# Nanobody variants against the GGDEF domain of DgcF

The target is the GGDEF domain of the probable diguanylate cyclase DgcF from Escherichia coli.

Target sequence: QHLTVMLLDIDYFKSINDNYGHECGDKVLSVFARHIQKIVGDKGLVARMGGEEFAVAVPSVNPVDGLLMAEKIRKGVELQPFTWQQKTLYLTVSIGVGSGRASYLTLTDDFNKLMVEADTCLYRSKKDGRNRTSTMRY

Starting nanobody, numbered sequentially: EVQLVESGGGLVQPGRSLTLSCAASGFDVSIAQTGWYRQAPGKQRELVAAIFASEIKYADSVKGRFTISRDNAKNSIYLQMNSLRPEDTALYYCAAAELRRYRLTKYWGQGTQVTVSS

Folding the sequences together gives this model.
């Protein structure tokens, strides 16, 4: 059985806080969380990891569909400007994806291995210019 | 502090029903993977039923007889066991896996005994 794990990090979030204040940053986090939840729906679990990072876990999703879901999230963020006090902000997100086999009896170990993979891929997305999704297959 | 407290086990005759309950505290069951597992004497622990997001999975041996459910308002999960058989005799555990700080951490209850005597 497959499990897909995503790590998502809002690009340049510190700059949003620095330029517009923490109240704006908090609103950005709220809007982003709702966007992720809307796309993931009831197919997976969504959690905020801390700061501007989010995680998604989706059971029984093959690597191709996992990548498509991640890209839907990324593109949705890119195409939807955020408005704060009559100013328009353009946000992007970097995503790392891990996919592999999982069992309910070993779920913790399986997930943690895929999280390491997703974290490596997230780092690659940021290194390669942000606003992108990376996987070990692509 | 995370706690999972099972209740509802007991001694029943074959063909009867039992409902197991698991009250959770210290985390939100709606955003966790949850499930029921069992271990009979001398056997390995096995999955009975699990909820992961909207996906529900049953062991083949209990399909059509057992139903897992979740009540988010009461932060609880349940296992309705119908048409019980002697081979369902086991210690039943509630378990949950919660995603925190890049880890999926699994918590186990202490178990509730179900005995189906022929």
């Amino acid at each position: 059985q497959h499990l897909t794990v995503m790590l998502l990090d809002i690009d340049y979030f510190k700059s949003i806080n620095d330029n517009y204040g923490h109240e704006c940053g908090d609103k950005v986090l709220s809007v982003f969380a709702r966007h992720i939840q809307k796309i993931v729906g009831d197919k997976g679990l969504v959690a905020r990891m801390g700061g501007e990072e989010f995680a998604v876990a989706v059971p029984s999703v093959n690597p191709v569909d996992g990548l498509l879901m991640a890209e839907k999230i990324r593109k949705g963020v890119e195409l939807q400007p955020f408005t704060w006090q009559q100013k328009t902000l353009y946000l992007t997100v970097s995503i790392g994806v891990g996919s592999g086999r999982a069992s309910y009896l070993t779920l913790t170990d399986d997930f943690n291995k895929l999280m390491v993979e997703a974290d490596t891929c997230l780092y690659r997305s940021k290194k390669d210019g942000r606003n992108r999704t990376s996987t070990m297959r692509y | 502090e995370v706690q999972l407290v099972e209740s509802g086990g007991g001694l029943v005759q074959p063909g009867r029903s039992l409902t197991l309950s698991c009250a959770a505290s210290g985390f939100d069951v709606s955003i966790a993977q949850t499930g029921w597992y069992r271990q009979a004497p001398g056997k390995q622990r096995e999955l009975v039923a699990a909820i992961f997001a909207s996906e529900i999975k049953y062991a083949d041996s209990v399909k059509g007889r057992f139903t897992i459910s979740r009540d988010n308002a009461k932060n609880s999960i349940y296992l309705q066991m119908n048409s019980l058989r002697p081979e369902d005799t086991a210690l039943y555990y509630c378990a949950a896996a919660e995603l925190r700080r890049y880890r999926l951490t699994k918590y186990w209850g202490q178990g509730t005994q179900v005995t189906v005597s022929s």

All structures and outcomes here are computed rather than measured, and real binding may differ.

## The loops around target Y104 and F111

Binder A53 rests on target K43 and G44, and binder L99 on target A47, M49 and F111. Would A53L+L99W tighten or loosen the predicted grip?

Prediction: Loosen it greatly. The binder can no longer be placed reliably. Crowding is plausible, but neither mutation can be singled out.

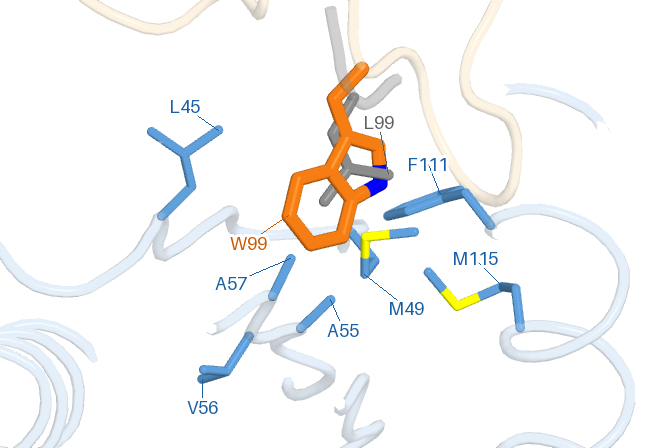
L99W, with the old side chain gray, the new one orange, and target residues including M49 and F111 blue. Throughout, dashed lines are the polar contacts of just the one model drawn; some don't hold up in repeat predictions, and the text doesn't count them.

Binder A50 lies against target Y104, while binder R103 grazes target F111 and N112. Does predicted binding rise after A50F+R103S?

Prediction: No, it falls sharply. No dependable binding arrangement emerges, perhaps because phenylalanine cannot fit beside target Y104, though R103S may contribute.

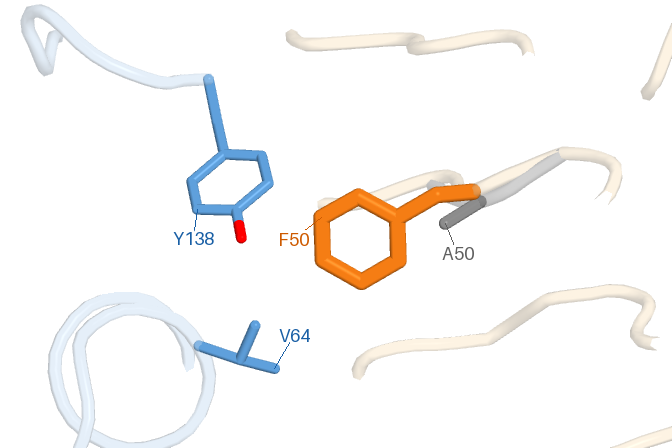
A50F near target V64 and Y138, with the old binder overlaid on the new pose.

Binder Q33 contacts target Y104 and L107; binder E55 hydrogen-bonds to target Q1 and S60 and touches P59. Would Q33F+E55F compromise the modelled hold?

Prediction: Yes, severely. Binder F33 keeps the same partners, but F55 only rests on target K43 and P59, and binder F52 leaves target L3 and Y104. Lost hydrogen bonds and disturbed packing may both matter.

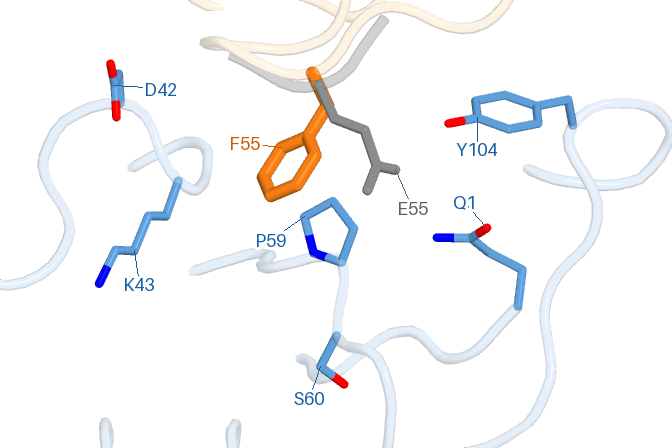
E55F among target Q1, K43, P59 and S60.

## The rim of the interface

Binder A32 skims target L45, and binder R103 skims target F111 and N112. Does A32V+R103W improve or worsen predicted binding?

Prediction: Worsens it slightly. Binder V32 stays peripheral and W103 settles on target N112. Contacts gained with target T108 may not repay those lost with K43 and A47.

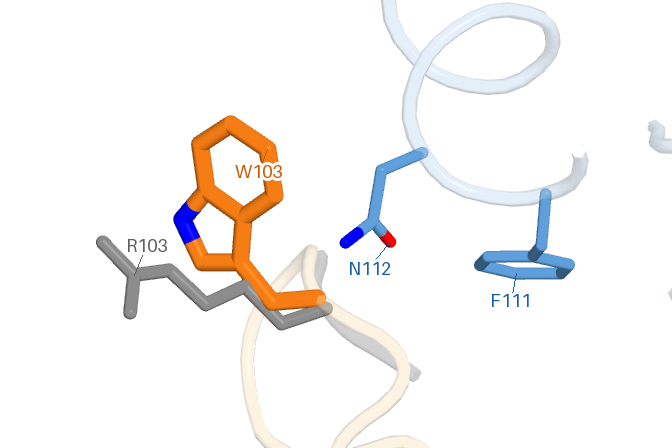
R103W beside target F111 and N112.

Binder I31 and R101 only brush target L45 and M49, respectively. Briefly: I31M+R101M and predicted binding?

Prediction: Improves it, so this candidate replaces the start as the parent for further mutations. Binder M31 grazes target L45 and V46, binder M101 has no lasting partner, and binder L104 gains target T108. These contacts do not clearly explain the gain.

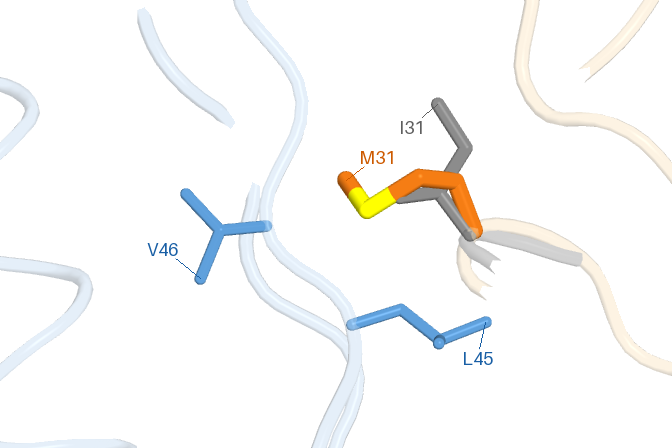
I31M beside target L45 and V46.

In this parent, binder K106 leans on target T108. Is K106R expected to help or hurt binding?

Prediction: Help, and it is carried forward. Binder R106 hydrogen-bonds to the backbone of target Y104, as lysine does in the starting design. Arginine's reach and extra donors may make that bond easier to maintain.

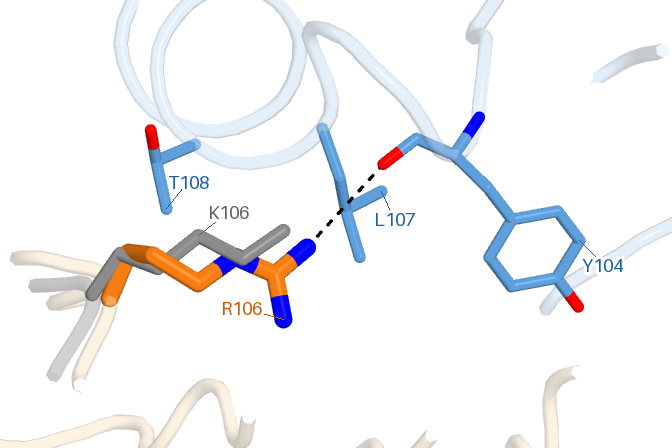
K106R near target Y104, L107 and T108.

Binder S30 scarcely reaches target L45. Would S30V tighten or loosen the modelled grip?

Prediction: Neither, likely, and the parent stays. Valine is just as remote, suggesting that this side chain contributes little.

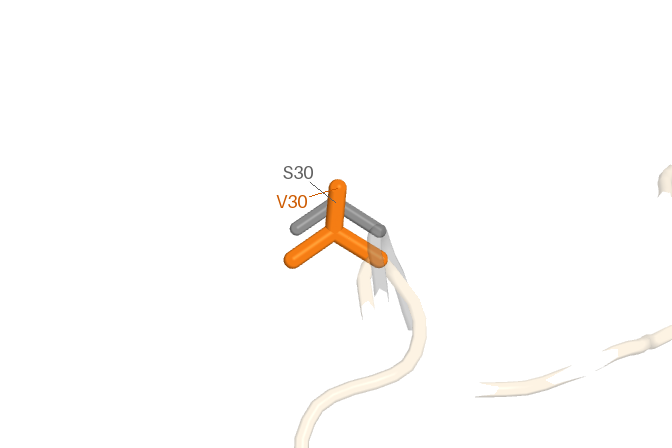
S30V, with no target residue near enough to draw.

## CDR3 and CDR1 against target L107

Binder M101 grazes target M49. Binder L104 sits against target L107, T108 and F111, its backbone hydrogen-bonded to N112. Does predicted binding rise after M101F+L104V?

Prediction: No, it falls steeply. Binder F101 remains marginal, while V104 keeps the backbone bond but loses target L107. Valine may be too short for this helical surface, although its effect is not isolated.

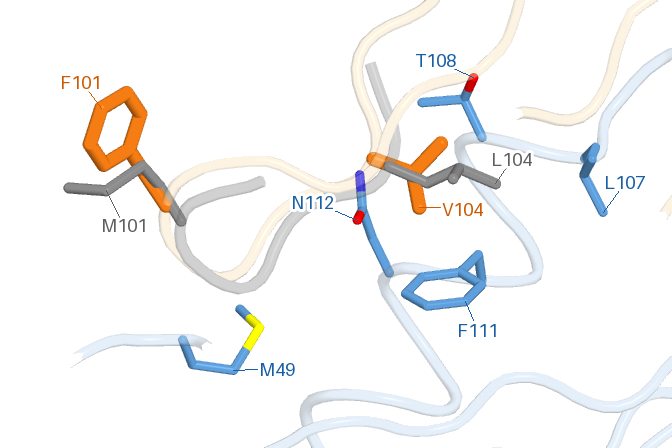
M101F+L104V with target M49, L107, T108, F111 and N112.

Binder M31 brushes target L45 and V46, while binder Q33 meets target Y104 and L107. Would M31R+Q33T compromise the modelled hold?

Prediction: Yes, slightly. Binder R31 adds only a faint touch on target Q37. The shorter T33 keeps target L107 but loses Y104, a possible source of the decline.

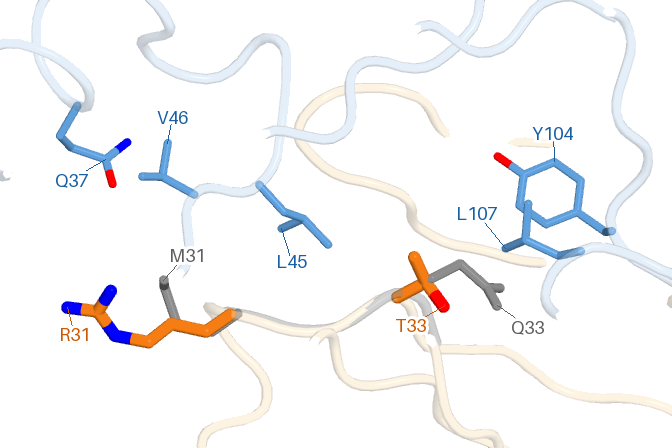
M31R+Q33T with target Q37, L45, Y104 and L107.

## CDR3 beside target M49 and E53

Binder Y102 lies against target L7, M49 and E53, hydrogen-bonding to the last. Does Y102R improve or worsen predicted binding?

Prediction: Neither; it looks neutral and is not kept. Arginine contacts target L7, M49 and M115 and forms salt bridges with E53 and D119. The cost of burying charge, or binder L99 losing target M49, may cancel the benefit.

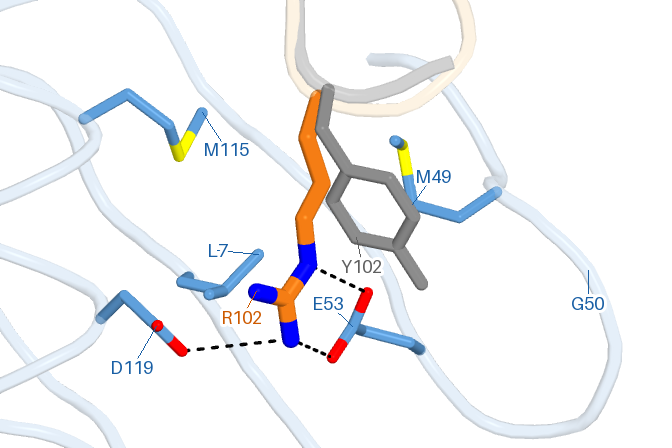
Y102R among target L7, M49, E53, M115 and D119.

Binder M101 skims target M49, and binder Y102 engages target L7, M49 and E53. Briefly: M101R+Y102G and predicted binding?

Prediction: Impairs it. Both new residues make only glancing contact. Glycine gives up tyrosine's packing and hydrogen bond, a likely cost, though restoring binder R101 may also matter.

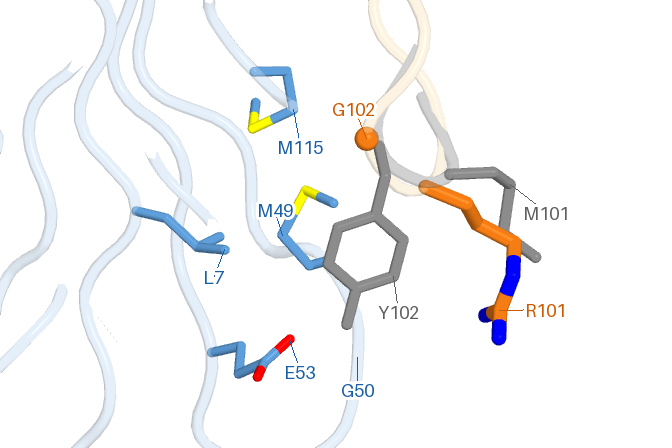
M101R+Y102G near target L7, M49 and E53.

Binder Q33 touches target Y104 and L107, and binder Y102 covers target L7, M49 and E53. Is Q33F+Y102G expected to help or hurt binding?

Prediction: Hurt, badly. Binder F33 trades target Y104 for L45, A57 and P59, binder F52 loses target L3 and L45, and binder G102 hardly engages. Both candidates containing Q33F disturb binder F52, suggesting that the rings compete for space, but neither tests Q33F alone.

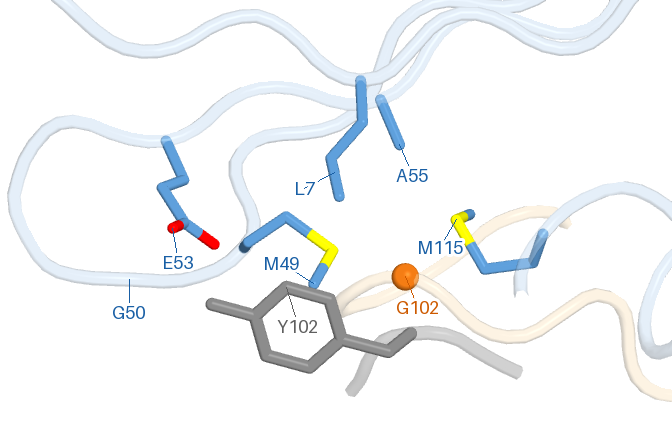
Y102G near target L7, M49, E53 and M115.

## The target's P59 loop and neighboring strands

Binder A32 grazes target L45; binder E55 touches target P59 and hydrogen-bonds to S60 and Y104. Would A32M+E55W tighten or loosen the predicted grip?

Prediction: Loosen it greatly. Binder M32 stays marginal, and W55 rests on target P59 and S60 without hydrogen bonds. As with E55F, a bulky ring probably suits this polar spot poorly, though each comes with another mutation.

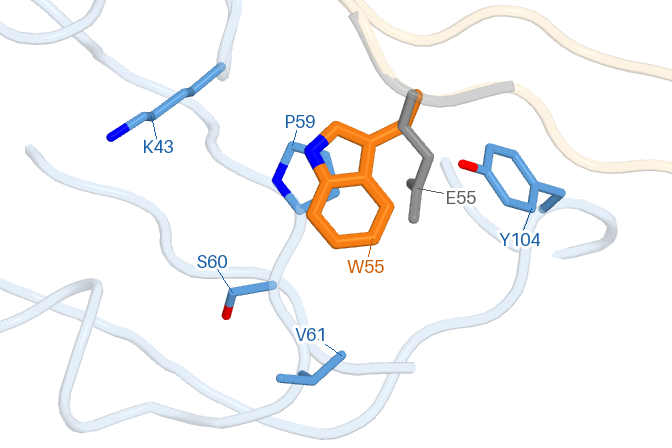
E55W beside target P59, S60 and Y104.

Binder L99 contacts target A47, M49 and F111, while binder Y102 meets target L7, M49 and E53. Does predicted binding rise after L99M+Y102V?

Prediction: No, it stays about flat, and the parent remains. Binder V102 retains only target M49, while binder M99 spreads across target L45, V46, A47, A57 and F111. Methionine's wider hydrophobic contact may offset the loss of tyrosine.

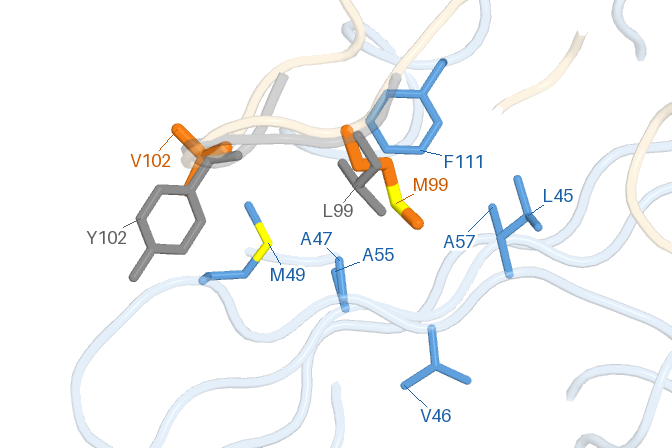
L99M+Y102V with target L45, A47, M49, A57 and F111.

Binder L99 again starts on target A47, M49 and F111, and binder Y102 on target L7, M49 and E53. Would L99I+Y102K compromise the modelled hold?

Prediction: Unlikely; the hold probably tightens, and both mutations are kept. Isoleucine preserves leucine's partners, while lysine lies along target L7, M49 and M115 and forms salt bridges with E53 and D119. The neutral Y102R makes those bridges too, so the gain may reflect the fit of lysine, isoleucine or both.

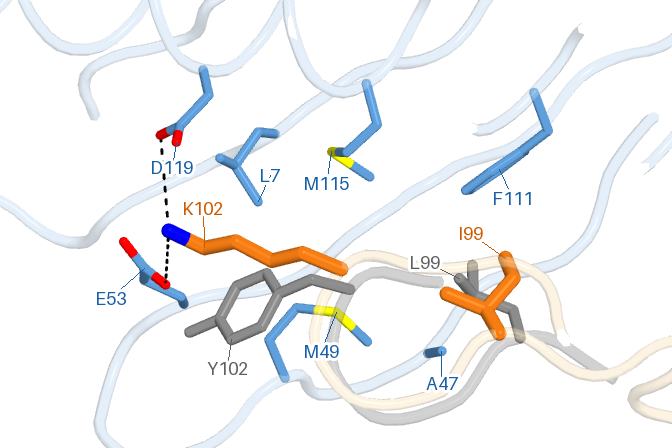
L99I+Y102K with target A47, M49, E53, F111 and D119.

## The whole interface

The best candidate carries I31M+L99I+R101M+Y102K+K106R and is predicted to bind far better than the start.

Final sequence: EVQLVESGGGLVQPGRSLTLSCAASGFDVSMAQTGWYRQAPGKQRELVAAIFASEIKYADSVKGRFTISRDNAKNSIYLQMNSLRPEDTALYYCAAAEIRMKRLTRYWGQGTQVTVSS

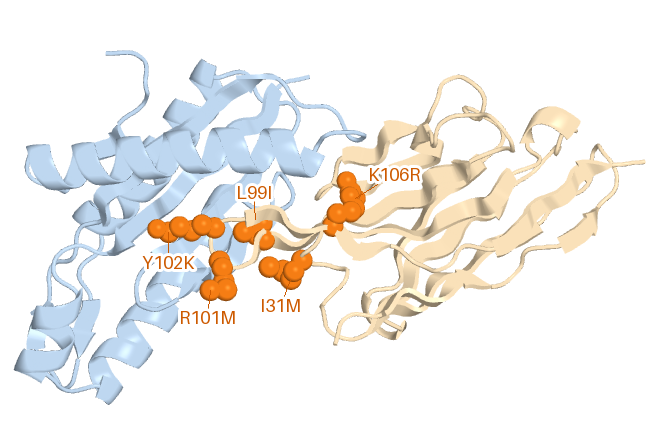
The final complex, with the target pale blue, the binder pale orange and side chains that differ from the start as orange spheres.

The predictions favor a hydrophobic center: binder F52 over target L45, P59 and Y104, an aliphatic residue at binder 99 against target A47 and F111, and leucine at binder 104 reaching target L107.

Around it, they favor polar anchors: binder S54 bonding to the backbone of target D42, glutamate at binder 55 beside target S60, and arginine at binder 106 for the backbone of target Y104. At binder 102, lysine paired with I99 fares best, offering a nonpolar stem and a positive tip for target E53 and D119.

The changes to avoid, all inferred from paired mutations, are extra bulk at binder 50 and 53, aromatics at 33 and 55, tryptophan at 99, glycine at 102 and valine at 104.